The target is an archease domain-containing protein from bacteria.

Target sequence: MSANIEPIDHDADAGFEITADSLPELFRAAALGMLDIILDRRKLESRTTRLVAVENESADLLLVDFLSEILSVVQGDRFGMFDIEMGEVTEKLAIAEVSGQRGIPMDAVKTEIKQVTYHQLKTEKNKTGQWVARVIFDL

Starting nanobody, numbered sequentially along the chain: EVQLVESGGGVVQPGGSLRLSCVASRILDDENDMAWYRQTPGNQRDWLATINGNGKKYYADSVKGRFTVSRDNAKNTVYLQMNSLRPEDTALYYCRDVNDNYWGQGTLVTVSS

Computed backbone of the complex, before any changes:
């Protein structure tokens, strides 16, 4: 399984571009990339699991909803998310099991993301069958 | 420590219906995400349907429109209503507590003439 993630860094914005062999790898890489912006996962433990599931009409909107739901779980519910295991992922449905702990230690917090944006959003399959995505966050 | 017991499997003809039940040994509430899977010999378990603690439902494409998941927390039970059954639906059906990763023993569904 292979995915490559390259940061995009701007003043008040952050983001990345991802190339992956499959939709599940793309979604996992995007979620872990976002988590690494907001958390030091080395300071967390895998004690419990939660389900994250989203549906939408296109892969672009689906990815934004997926990342937004992950963000809500971490920042809204104060869930110290350690890892993500993807389940079923299509262009219209993404299901994941997210593992971690209730509560986030103060020394595990890095940065706060205000929202996942639609700015320059791209999620598509290239000619060689790889998935390519670009996601930008509002810090 | 949590036990999940599936029931309602059996033999049915193509086009028929079955209702599976999964009874949990602990209280189910809005923090319990429950799912149904099935497995054929030599294959990994396939995800079919999820009902989260809020009651939202999600389905695999292969069963959407034919299967319905539901829950009755007062009875600690999750259901899978299976309609328009096909021979490829023949499998061992499992209930799973996603949050704590408990699995039932399974109930066999056979769809054949």
């Amino acid at each position: 399984m292979s995915a490559n993630i390259e940061p995009i860094d701007h003043d008040a914005d952050a983001g990345f571009e991802i190339t992956a062999d499959s939709l599940p790898e793309l979604f996992r890489a995007a979620a872990l990339g976002m988590l690494d912006i907001i958390l030091d996962r080395r300071k967390l433990e895998s004690r419990t699991t939660r389900l994250v599931a989203v549906e939408n009409e296109s892969a672009d909107l689906l990815l934004v909803d997926f990342l937004s739901e992950i963000l809500s779980v971490v920042q809204g519910d104060r869930f110290g998310m350690f890892d993500i295991e993807m389940g079923e992922v299509t262009e219209k449905l993404a299901i994941a099991e997210v593992s971690g702990q209730r509560g986030i230690p103060m020394d595990a917090v890095k940065t706060e993301i205000k929202q996942v944006t639609y700015h320059q959003l791209k999620t598509e399959k290239n000619k060689t069958g790889q998935w390519v995505a670009r996601v930008i966050f509002d810090l | 420590e949590v036990q999940l017991v599936e029931s309602g499997g059996g033999v049915v003809q193509p086009g028929g219906s079955l209702r599976l039940s999964c009874v949990a040994s602990r209280i189910l509430d809005d923090e319990n995400d429950m799912a149904w899977y099935r497995q054929t010999p030599g294959n990994q378990r396939d995800w079919l349907a999820t009902i989260n603690g809020n009651g939202k439902k999600y389905y695999a494409d292969s069963v959407k429109g034919r299967f319905t998941v539901s829950r009755d927390n007062a009875k600690n039970t999750v259901y899978l209503q299976m309609n328009s059954l096909r021979p490829e639906d023949t499998a061992l059906y499992y209930c799973r507590d996603v949050n704590d990763n408990y699995w039932g023993q399974g109930t066999l569904v056979t769809v054949s003439s």

All structures and outcomes here are computational predictions, and none comes from an experiment.

For Y58M/V98L, the predicted outcome is a large loss of engagement relative to the reference, the best design so far and at this point the starting one. The binder's Tyr58, in CDR2, hydrogen-bonds to the backbone of target Ala53 and lies against Ala53, Glu55 and Leu93. Its Val98, in CDR3, touches target Leu51 and Glu97. Methionine gives up the ring and hydroxyl, and leucine adds bulk. The variant cannot be docked reliably, and either substitution could be responsible.

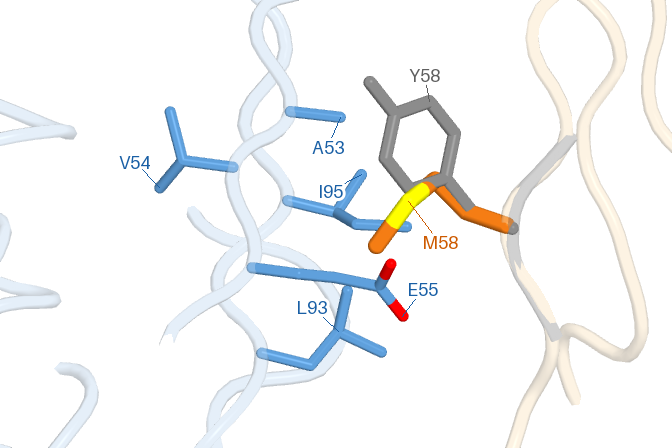
Y58M laid onto the reference pose beside Ala53, Glu55 and Leu93, with the old side chain gray, the new one orange and target residues blue. Each close-up shows one of several predicted models, with close polar atoms joined by dashes; the text follows the consensus of the predictions, so the two can differ.

The binding outlook for E31R/R96G is likely very negative. In the reference, Glu31 in CDR1 forms a salt bridge with target Arg102, and Arg96 in CDR3 forms one with target Glu97. The variant reverses the first charge and removes the second, a plausible reason why no dependable complex emerges.

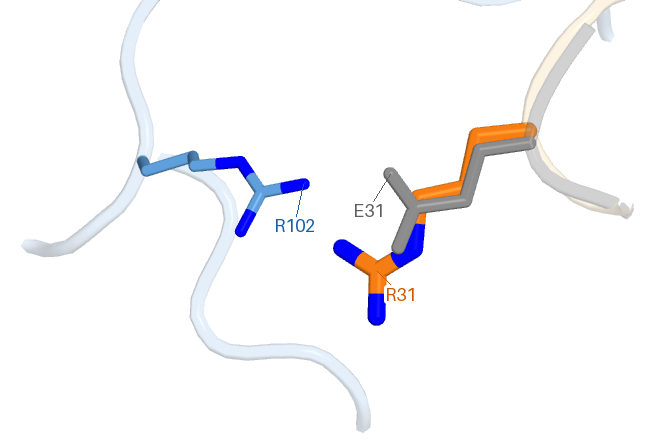
E31R laid onto the reference pose near target Arg102.

The Y59N/V98L variant will presumably bind much more weakly than the reference. The binder's Tyr59, in CDR2, only grazes target Leu93, and the new residues have no reliable placement. Leu98 has now appeared in two heavy losses, which suggests a poor fit beside target Leu51 and Glu97, although Tyr59 might also support its own loop.

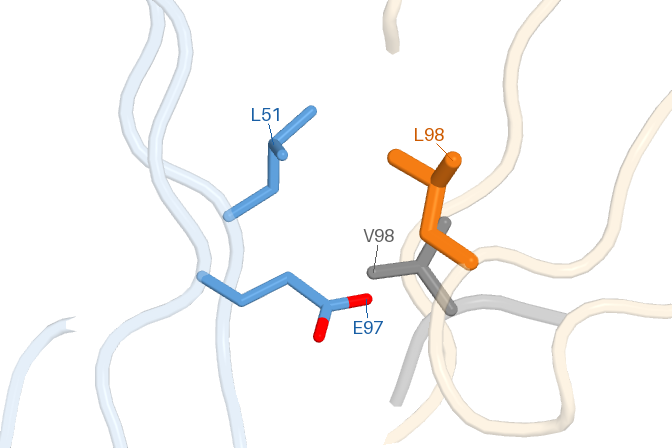
V98L with target Leu51 and Glu97.

It seems from the prediction that T50I/V98P binds less strongly than the reference. Thr50 in CDR2 and Val98 both rest against target Leu51. Isoleucine looks a reasonable partner for a leucine, while proline removes a backbone NH and constrains CDR3. With the binding mode uncertain, their effects cannot be separated.

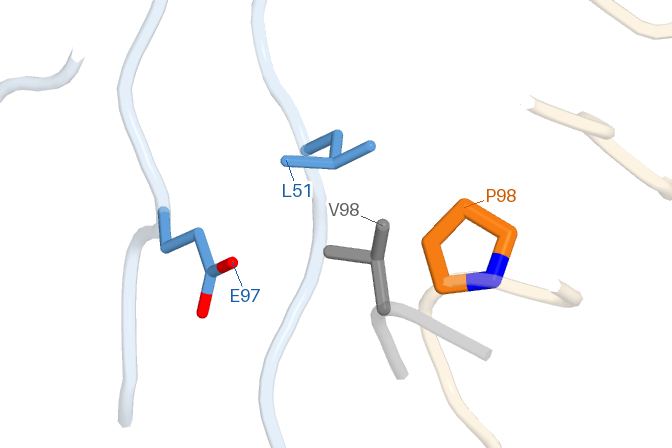
V98P with target Leu51 and Glu97.

Consider D33Y/R96K, for which predicted affinity falls far below that of the reference. Asp33 in CDR1 touches target Leu51 and hydrogen-bonds to its backbone, an arrangement a much longer tyrosine is unlikely to reproduce. Lysine keeps the charge facing target Glu97 but lacks arginine's reach and forked hydrogen bonding. The model finds no convincing orientation for this variant.

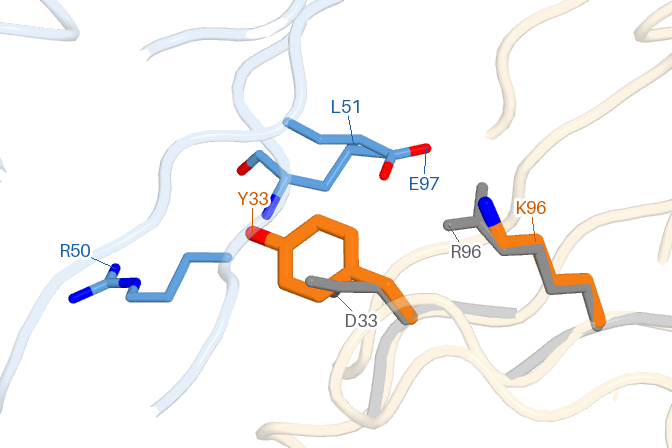
D33Y/R96K laid onto the reference pose with target Arg50, Leu51 and Glu97.

The computed result of D33V/N99D is a large loss of engagement. The binder's Asp33 and Asn99, the latter in CDR3, hydrogen-bond to the main chain of one target strand, at Leu51 and Thr49 respectively. Valine's side chain cannot hydrogen-bond, and aspartate loses asparagine's donor group. The pose becomes uncertain, perhaps because both holds on the strand are disturbed.

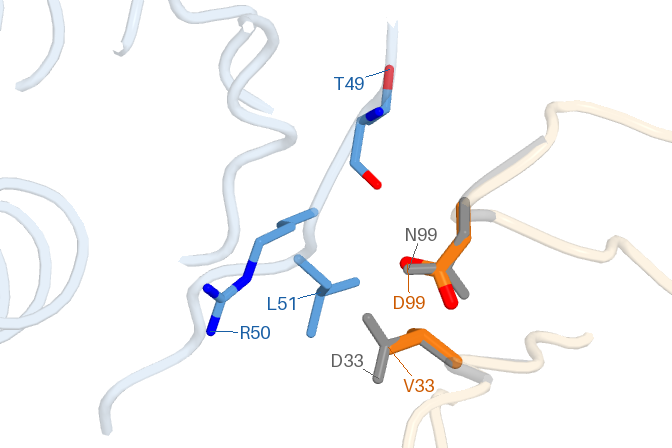
D33V/N99D laid onto the reference pose with target Thr49, Arg50 and Leu51.

For E31D/N99Q, the predicted effect on binding is negative. Both substitutions preserve the chemistry while changing the reach: the acid that paired with target Arg102 is shorter, and the amide that bonded to target Thr49 is longer. The docking is unreliable, so length may matter at one or both sites.

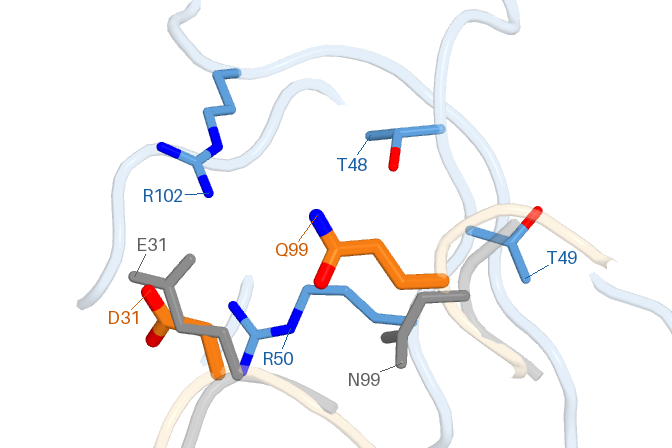
E31D/N99Q with target Thr48, Thr49, Arg50 and Arg102.

The Y59S/V98H variant is expected to bind much more weakly than the reference. Serine removes the ring that brushed target Leu93, and histidine brings a polar ring where valine met target Leu51 and Glu97. Crowding at binder position 98 is possible, but there is no trustworthy pose to confirm it.

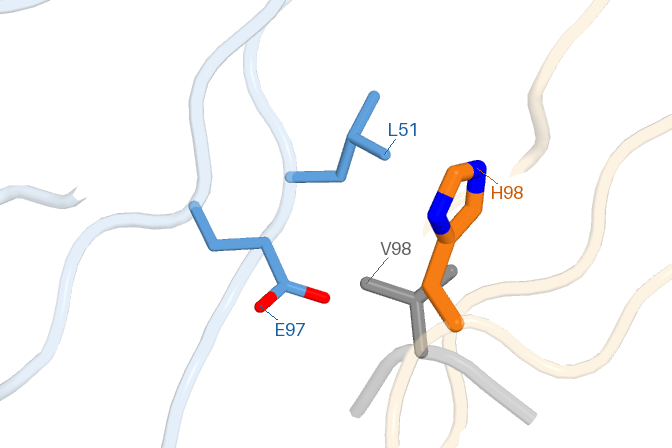
V98H with target Leu51 and Glu97.

V98I/N99T appears, in the model, to bind less strongly than the reference. Isoleucine adds a carbon next to target Leu51, and threonine replaces the amide that reached the backbone of target Thr49. Again the complex is poorly defined, and either of these neighboring CDR3 changes could be the cause.

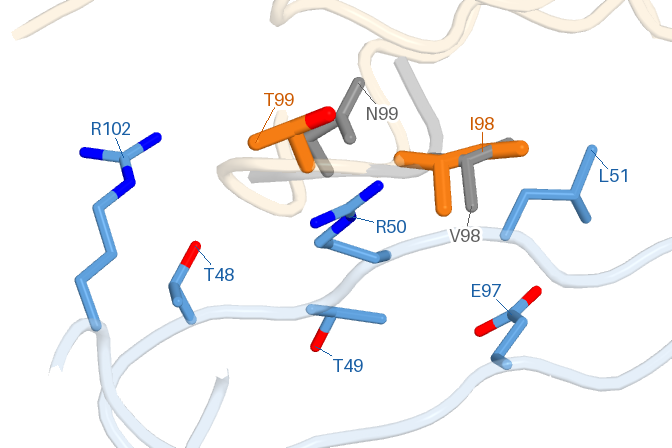
V98I/N99T with target Thr49, Arg50, Leu51 and Glu97.

Take D33Y alone: predicted affinity is greatly lowered. This substitution is enough to leave the binder without a credible pose, so the earlier D33Y/R96K result says little about lysine. The likely explanation is that a short, polar side chain suits the approach to the backbone of target Leu51, where a large ring cannot make the same bond.

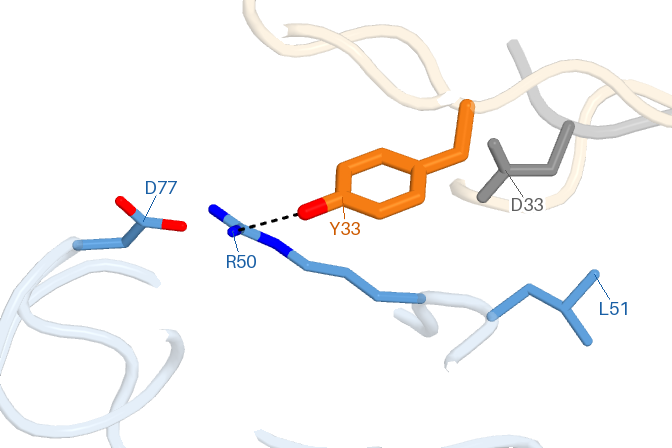
D33Y with target Arg50, Leu51 and Asp77.

The predicted outcome of N52I/Y58F is improved engagement, and it becomes the reference. Asn52 in CDR2 had no consistent partner, whereas Ile52 lies against target Leu51. Phe58 gives up the hydrogen bond to target Ala53 but retains contact with Ala53, Glu55 and Leu93 and adds Val54. The salt bridge from binder Glu31 to target Arg102 also disappears. Extra nonpolar contact apparently outweighs these two polar interactions, though neither substitution can be credited alone.

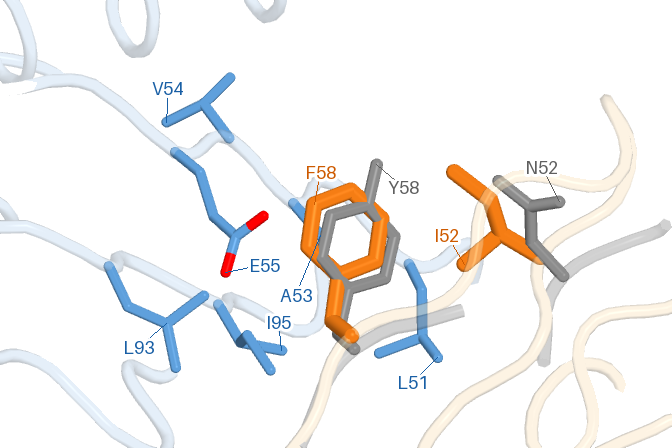
N52I/Y58F with target Leu51, Ala53, Val54, Glu55, Leu93 and Ile95.

With N32D/T50W added, the modelled binding outlook is strongly positive, and both substitutions are carried forward. Where Thr50 touched only target Leu51, Trp50 spans Leu51, Ala53, Ile95 and Ala96, a nonpolar patch across two strands that suits a broad indole. Binder position 32, in CDR1, makes no lasting contact before or after, so tryptophan is the likelier cause, although it is not tested alone.

The surroundings adjust as well. Framework Trp47 now hydrogen-bonds to target Glu88 instead of simply leaning on it, and binder Val98 reaches target Thr49. Framework Asp61 comes close to Glu88, a potentially repulsive pairing.

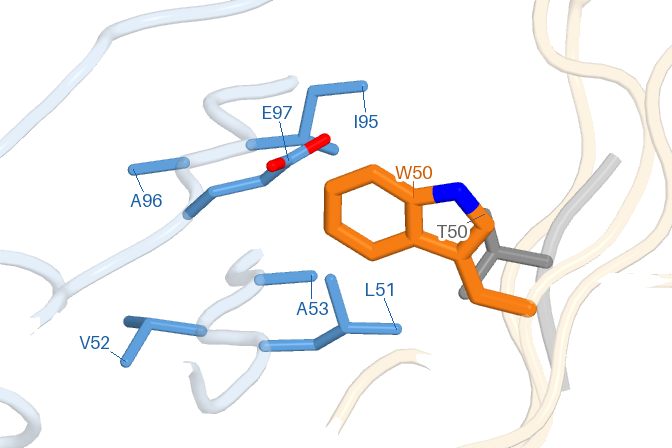
T50W with target Leu51, Ala53, Ile95 and Ala96.

The I52L variant should, by prediction, bind more weakly than the new reference, so Ile52 stays. Leucine still touches target Leu51, and the salt bridge between binder Glu31 and target Arg102 even returns. The contacts do not explain the loss, though isoleucine's branching close to the backbone may give a better fit.

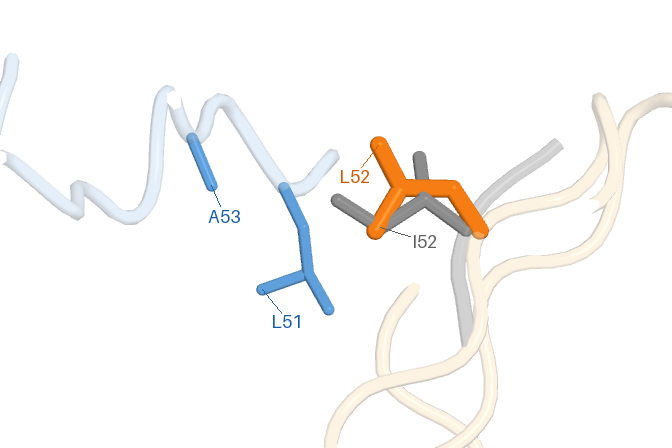
I52L with target Leu51 and Ala53.

The V98A variant seems to bind more strongly in the prediction and becomes the reference. The binder's valine touched target Thr49 and Leu51, and alanine keeps only Leu51, so added contact cannot explain the gain. A smaller side chain may let CDR3 settle more closely against the strand. That would fit the losses with leucine, isoleucine, histidine and proline here, although each came with a second substitution and in the starting background.

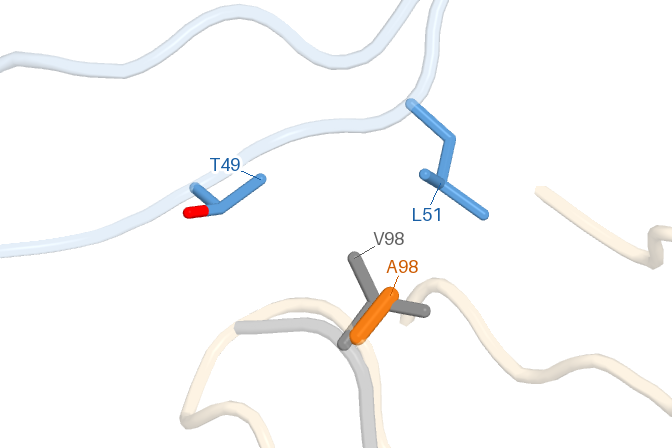
V98A with target Thr49 and Leu51.

Now consider F58W/R96M, whose computed affinity is far lower than that of the reference. Tryptophan enlarges the ring lying against target Ala53, Val54 and Glu55, while methionine removes the charge that paired with target Glu97. No reliable complex results, and crowding, the missing salt bridge or both could account for it.

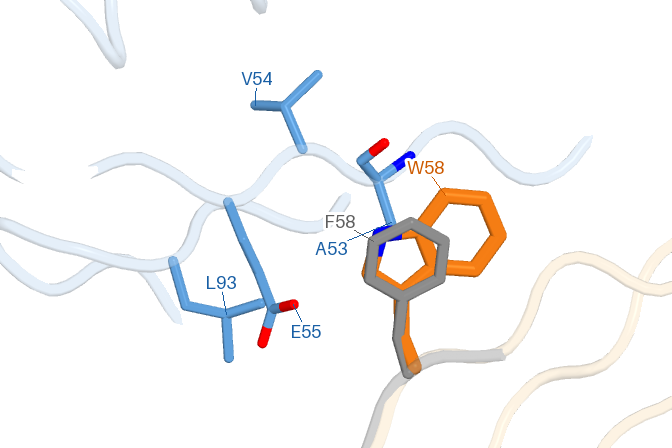
F58W laid onto the reference pose with target Ala53, Val54, Glu55 and Leu93.

The predicted outcome of D33W/R96V is a large loss of engagement. Tryptophan replaces the small acid bonded to the backbone of target Leu51, and valine cannot form a salt bridge with target Glu97. The binder's placement is again uncertain. Given the result with tyrosine, the bulky ring at position 33 might be sufficient cause.

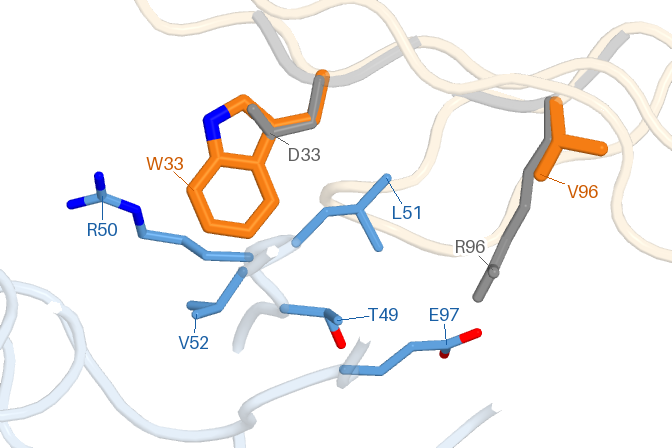
D33W/R96V laid onto the reference pose with target Arg50, Leu51 and Glu97.

The best design overall carries N32D/T50W/N52I/Y58F/V98A. It has a confidently modelled interface and is predicted to bind far better than the starting nanobody.

Final sequence: EVQLVESGGGVVQPGGSLRLSCVASRILDDEDDMAWYRQTPGNQRDWLAWIIGNGKKFYADSVKGRFTVSRDNAKNTVYLQMNSLRPEDTALYYCRDANDNYWGQGTLVTVSS

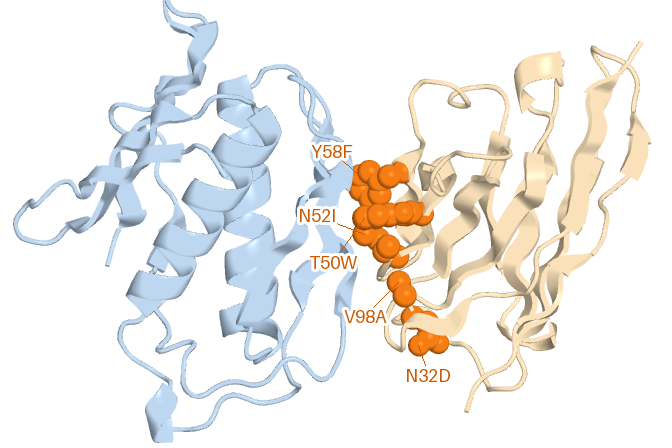
The whole final complex, with the target pale blue, the binder pale orange and side chains that differ from the start as orange spheres.

The predictions favor a binder that covers the target's exposed nonpolar strand surface, centered on Leu51 and extending to Ala53, Leu93 and Ile95. On the binder, that means a broad aromatic at position 50, isoleucine in preference to leucine at 52, and phenylalanine at 58, whose ring needs no hydroxyl. Position 98 does best with a small alanine, and framework Trp47 covers target Leu93 and Ile95 while bonding to Glu88.

Polar anchors surround this patch. Binder Asp33 bonds to the backbone of target Leu51, Asn99 bonds to target Thr48 and Thr49, and Arg96 and framework Lys64 pair with target Glu97 and Glu55 respectively. The salt bridge to target Arg102 appears dispensable. The predictions argue against bulky rings at binder position 33 and, less directly, against enlarging position 98 or replacing Arg96 or Asn99, since those changes were only tested alongside others.